Engineer: What surface of the target does this nanobody cover?

Analyst: It covers a face of beta strands and adjoining loops on a galectin from Oryzias, where aromatic and aliphatic side chains lie among charged ones. All structures and outcomes here are predictions, untested by experiment.

Engineer: The target sequence is: MAPNMVIQNMPFKVGQTVAIAGTNTPNAANFSVNIGHNDENYALHLNPRFDACGQRNTIVCNSLEKGCWKEEVFPGGFGFFKGKNFKIIIKLTCGGFLITLPDGFQFTFPNRLHSDEYSYFCFVGDVSIRSVEIY

The starting nanobody is: QVQLVESGGGLVQAGGSLRLSCAASGYINGLLLIGWYRQAPGKERELVAGIMISSGRTYYADSVKGRFTISRDNAKNTVYLQMNSLKPEDTAVYYCAAMDYRTLKIDYWGQGTQVTVSS

Here is the predicted structure of the unmutated complex.
Amino acid sequence: MAPNMVIQNMPFKVGQTVAIAGTNTPNAANFSVNIGHNDENYALHLNPRFDACGQRNTIVCNSLEKGCWKEEVFPGGFGFFKGKNFKIIIKLTCGGFLITLPDGFQFTFPNRLHSDEYSYFCFVGDVSIRSVEIY
Amino acid sequence: QVQLVESGGGLVQAGGSLRLSCAASGYINGLLLIGWYRQAPGKERELVAGIMISSGRTYYADSVKGRFTISRDNAKNTVYLQMNSLKPEDTAVYYCAAMDYRTLKIDYWGQGTQVTVSS
């Protein structure tokens, strides 16, 4: 099964914000929002887990570098509900990603790939994406 | 593609031990986790244990905690399930299974190996 949505060649640069609106499926187990260079290099893997990988209602963040996962980060918060709409706000800065979850919980994830631009997005799992807007 | 091959099933008396093996081959770089599921006659397939490929973090169903141990031999791309203190209710077909990060689903399943625990 392929990713639900892939966006290529859409520049997301330091200083910009991306707003991602979508809906989780009624029986969602987990999904991911991925920003990077390609499907083996994610600067951000944002993975809300309703019930998956031995975790419940847990946000997991990581980077994927040349096909290898790095150190997992568990920032806290959650803010997603099965079958409900959400909006995630992500600002890219020199130091990393400033992420705002649907309930307003906010945290940062370091820019481990050290690029000032990413143009690859993919959305995987129990989610439908309605819009992706960079401003 | 990923192939998973189980071995080590069999008949064992209650209180005994058994070790299952799962050999993984093919494009294993895409895997997020490998784990074990089981299905008893007339019941739904249920999680037994899992191991995260990158971190080695393990997790277990409540019904097997303290009795079963999942482990991985990276050199042989093999995952093991050590089953101790076996009970008749552990009788099931045991499946090795794997999740790909590109789908976040258990897309790969082995053929299954029968474990029968007699009283």

Numbering runs sequentially along each chain, without an antibody scheme. What does Lys105Asn do in the binder's CDR3?

Analyst: It ranks far worse than the parent, meaning the best design so far. Lys105 forms a salt bridge with target Asp126 and rests against Met1. With asparagine, the binder cannot be placed reliably, so the cause is unclear.

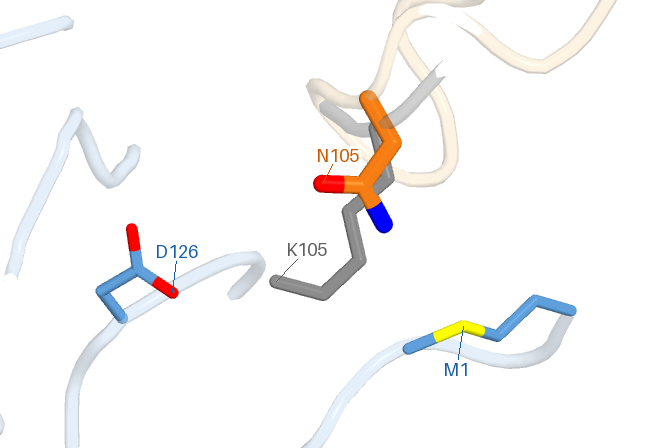
Lys105Asn is shown near target Met1 and Asp126, with the old side chain gray, the new one orange and target residues blue. Dashes in these pictures mark polar contacts in a single prediction; only those that persist from model to model count as bonds in the text.

Engineer: What about Arg57Glu in CDR2?

Analyst: That is a large predicted loss. Arg57 hydrogen-bonds to target Gln55 and the Cys53 backbone, but sits near the like charge of Arg49. Reversing its charge leaves no dependable pose, so those bonds may outweigh the repulsion.

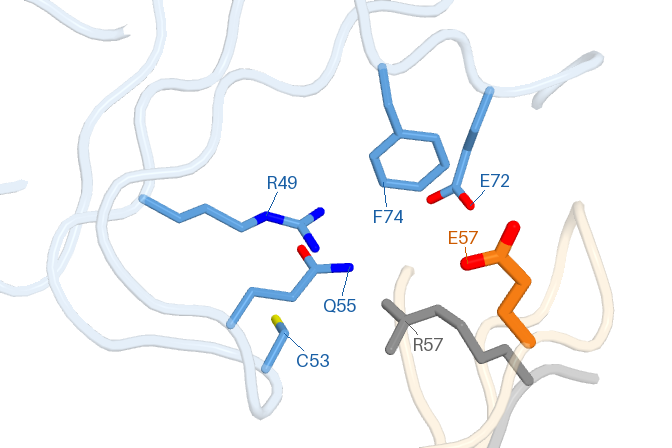
Arg57Glu is shown with target Arg49, Cys53 and Gln55.

Engineer: And Ser54Gly with Ser55Gly, in the same loop?

Analyst: The pair comes out far ahead in the prediction and becomes the parent. The serines only graze the target around Trp69, Lys70 and Glu72. Binder Gly54 stays at the fringe, but the Gly55 backbone hydrogen-bonds to target Glu72, and the binder's Leu31 backbone gains a bond to Trp69. Binder Leu47 meets target Cys53 as Met52 and Tyr59 leave it. Small, flexible glycines may let the loop settle closer, though neither replacement can be credited alone.

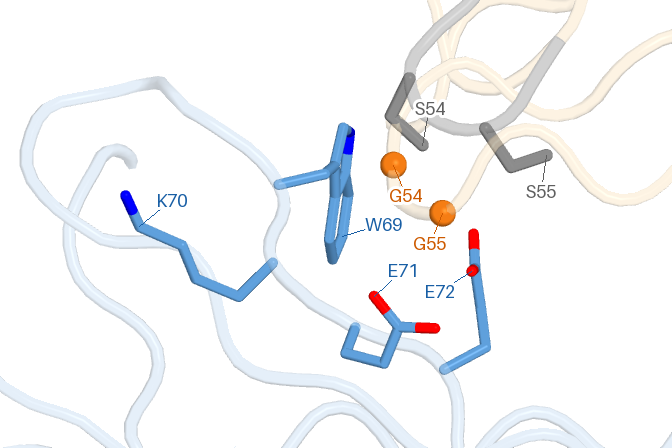
Ser54Gly and Ser55Gly are shown beside target Trp69 through Glu72.

Engineer: How does Gly55Leu fare on that parent?

Analyst: It ranks far worse. Leucine keeps the backbone bond to target Glu72 and adds packing against Glu71, so the contacts don't explain the loss. Perhaps the loop needs a conformation that glycine adopts more easily.

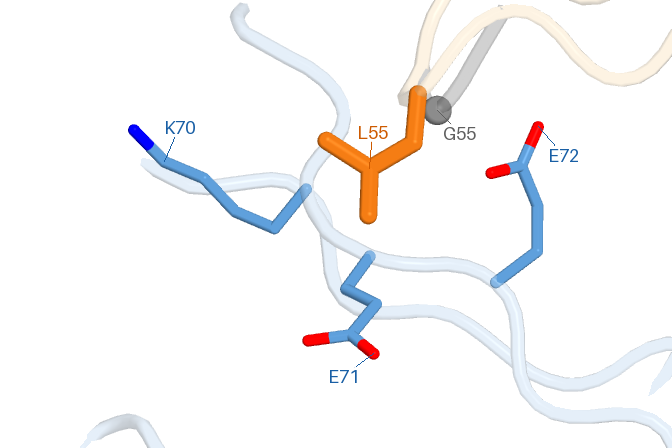
Gly55Leu is shown with target Lys70, Glu71 and Glu72.

Engineer: And the binder's neighboring position, with Gly54Leu?

Analyst: It falls far behind in the prediction. Leucine presses against target Trp69, which glycine only brushes, and the binder shifts. Binder Leu31 and Leu32 lose their Trp69 contacts, while Tyr27 trades its bond to target Glu40 for one to the Gly67 backbone. The added bulk seems to displace CDR1.

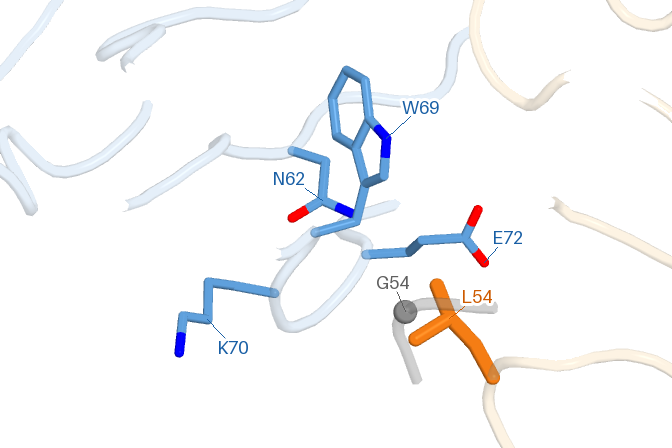
Gly54Leu is shown with target Asn62, Trp69, Lys70 and Glu72.

Engineer: What happens with Arg102Thr in CDR3?

Analyst: The predicted loss is large. Arg102 makes a salt bridge with target Asp39, and the variant has no trustworthy placement. Short, neutral threonine cannot supply that charge pairing, which may help anchor the loop.

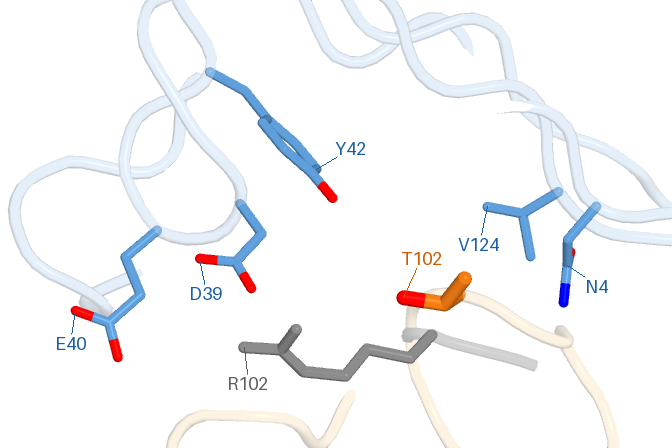
Arg102Thr, laid onto the parent's pose, is shown with target Asp39, Glu40 and Tyr42.

Engineer: How about Met52Tyr in CDR2?

Analyst: It ranks worse. Methionine lies against target Arg49 and Glu72. Tyrosine leaves Arg49, hydrogen-bonds to Gln55 and touches Val60, Glu72 and Phe74. Those contacts give no clear reason for the loss, though a rigid ring may fit less comfortably than a flexible chain.

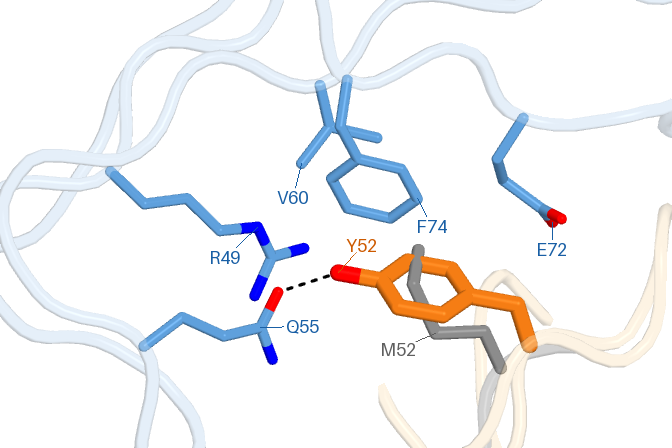
Met52Tyr is shown among target Arg49, Gln55, Val60, Glu72 and Phe74.

Engineer: What comes of the trial combining Asn29Asp in CDR1 with Gly56Leu in CDR2?

Analyst: It comes out far behind. Binder position 29 only skims the target near Gly67 in either form, and position 56 loses its faint contact with Glu72. Elsewhere, binder Tyr27 and Leu31 lose their bonds to target Glu40 and Trp69, and Leu47 leaves Cys53. Either replacement could be responsible.

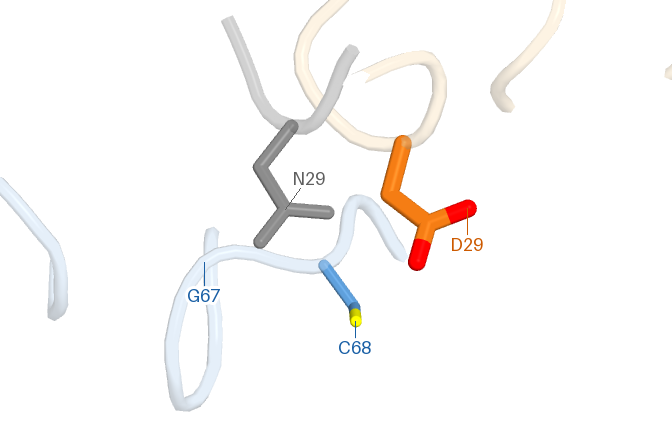
Asn29Asp is shown near target Gly67 and Cys68.

Engineer: And Gly55Ile in CDR2?

Analyst: That ranks far worse. Isoleucine rests on target Glu71 and loses the backbone bond to Glu72, although binder Arg57 gains a salt bridge there. Since leucine keeps that backbone bond and also falls behind, the likelier shared problem is giving up glycine's small size or flexibility.

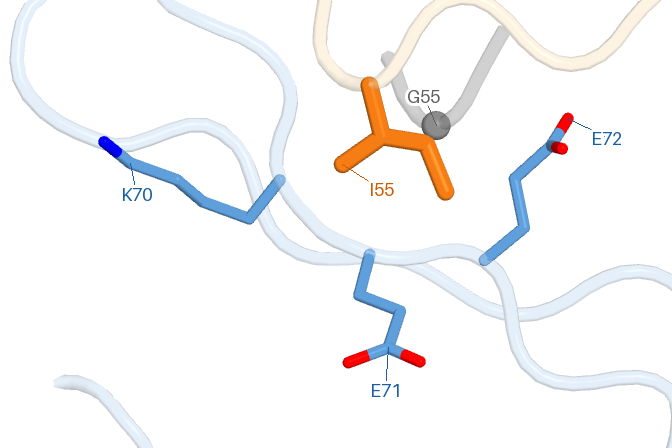
Gly55Ile is shown with target Lys70, Glu71 and Glu72.

Engineer: What does Gly30Arg do in CDR1?

Analyst: It gives a predicted gain and is carried forward. Neither residue makes lasting contact with the target, so the interface offers no direct explanation. An effect on loop shape or overall charge is possible.

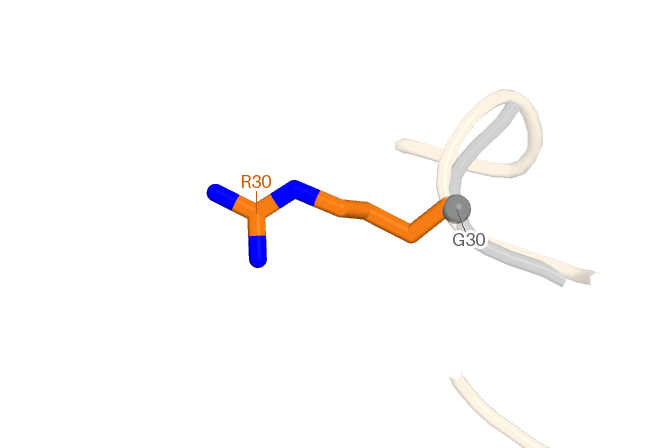
Gly30Arg is shown with no target residue near enough to draw.

Engineer: And Leu33Glu, also in CDR1?

Analyst: It ranks better and becomes the parent. Glutamate preserves leucine's packing against target Cys53 and adds a salbridge-forming charge that pairs with Arg49. That pairing probably outweighs the packing lost between binder Met52 and target Arg49, and between binder Ile53 and target Trp69.

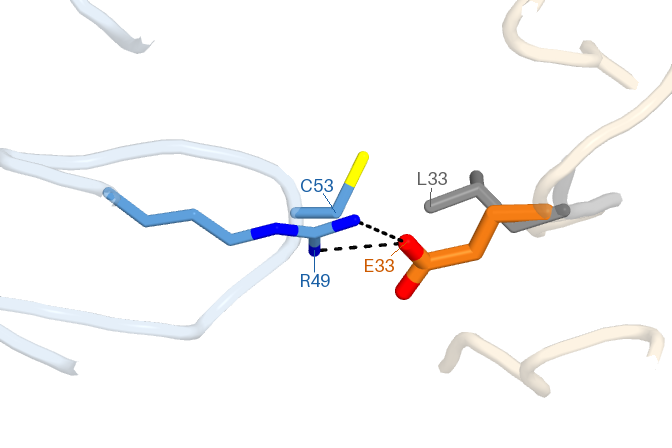
Leu33Glu is shown with target Arg49 and Cys53.

Engineer: How does Lys105Gly fare in CDR3?

Analyst: It ranks about level, and the parent stays. Glycine gives up the salt bridge to target Asp126, while binder Arg102 gains packing against Asp39. The bridge therefore looks dispensable in this parent, and its loss may not explain the asparagine result, which comes from a different parent.

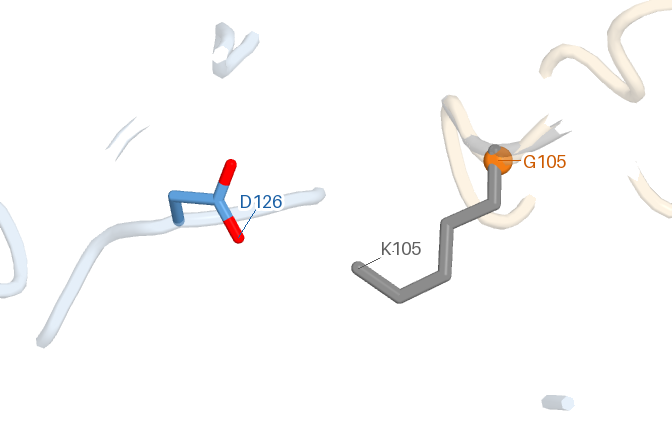
Lys105Gly is shown beside target Asp126.

Engineer: What about Tyr101Gln in that loop?

Analyst: It is a predicted loss. Tyrosine hydrogen-bonds to the target's Asp39 backbone and nestles against Tyr42, Leu64 and Trp69. Glutamine touches and bonds to Trp69 alone, and binder Leu31 loses its own bond there. The aromatic ring probably fills this largely hydrophobic patch better.

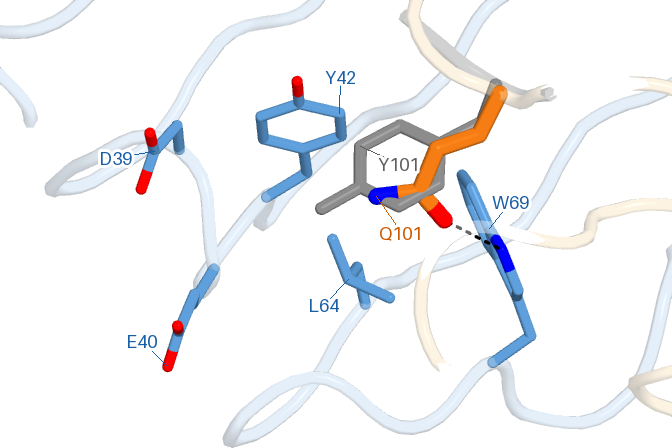
Tyr101Gln is shown with target Asp39, Tyr42, Leu64 and Trp69.

Engineer: And Ile53Leu together with Gly54Arg in CDR2?

Analyst: This trial ranks far worse. Binder position 53 has little contact either way. Arg54 exchanges glycine's backbone bond to target Glu72 for a bond to the Trp69 backbone and packing against Trp69 and Lys70. Binder Leu31 and Gly55 lose their bonds to those same two residues, respectively. Crowding at position 54 would agree with Gly54Leu, but the two replacements aren't separated.

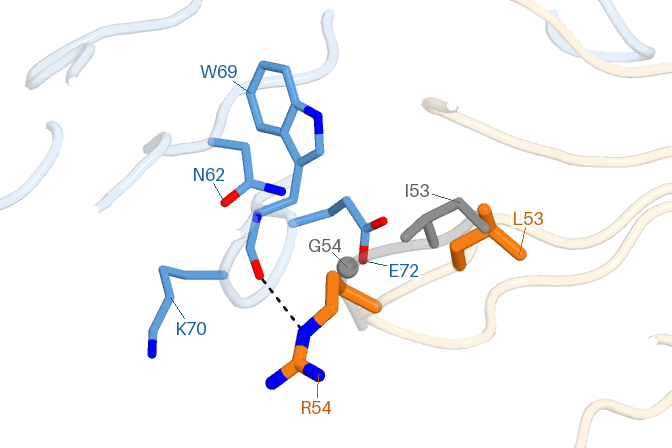
Ile53Leu and Gly54Arg are shown with target Trp69, Lys70 and Glu72.

Engineer: What does Tyr59Phe do in CDR2?

Analyst: The ranking is essentially unchanged, so the parent keeps tyrosine. The ring's contact moves from target Gly54 to Gln55, and the hydroxyl appears to contribute little.

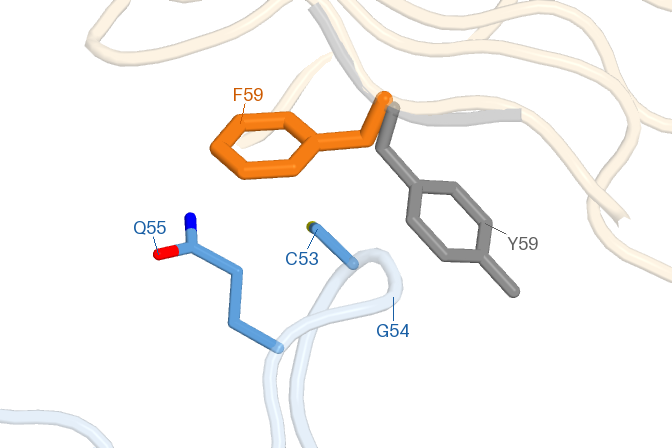
Tyr59Phe is shown with target Cys53, Gly54 and Gln55.

Engineer: Which design is best overall?

Analyst: The one carrying Gly30Arg, Leu33Glu, Ser54Gly and Ser55Gly ranks far better than the start and has a confidently predicted interface. Its sequence is: QVQLVESGGGLVQAGGSLRLSCAASGYINRLLEIGWYRQAPGKERELVAGIMIGGGRTYYADSVKGRFTISRDNAKNTVYLQMNSLKPEDTAVYYCAAMDYRTLKIDYWGQGTQVTVSS

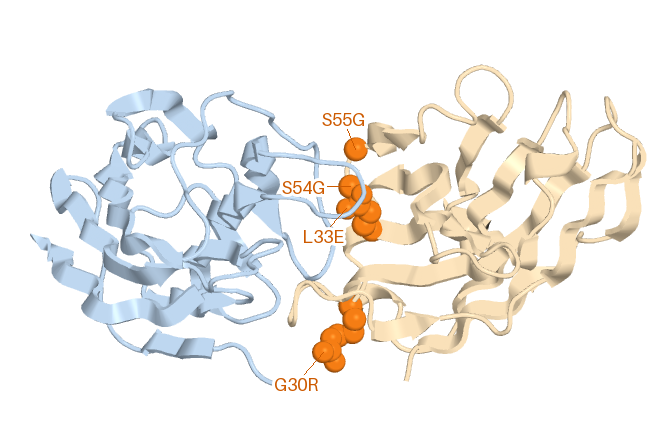
The whole final complex is shown with the target pale blue, the binder pale orange and the side chains that differ from the start as orange spheres.

Engineer: So what does this target want from a binder?

Analyst: The predictions favor glycines at binder positions 54 and 55, whose backbones bond to the target's Lys70 to Glu72 stretch. In CDR1, they favor an acid at 33 facing target Arg49, and arginine at 30 for unclear reasons. Binder Leu31 and Leu32 hold target Trp69, and several designs that fall behind lose the Leu31 backbone bond.

In CDR3, they favor aromatic Tyr101 against target Tyr42, Leu64 and Trp69, and positive Arg102 beside target Asp39. Binder Leu104 covers target Phe31 and Val124, though no trial varies it. In CDR2, flexible Met52 is preferred to tyrosine and Arg57 to glutamate, with both ending up against target Phe74.

Binder position 59 accepts either aromatic ring tried. Position 105 tolerates glycine in the best design, although asparagine fares badly in the starting one. Above all, the predictions argue against bulk at binder positions 54 and 55, even when it adds contacts, and against giving up the ring at 101 or the arginines at 57 and 102.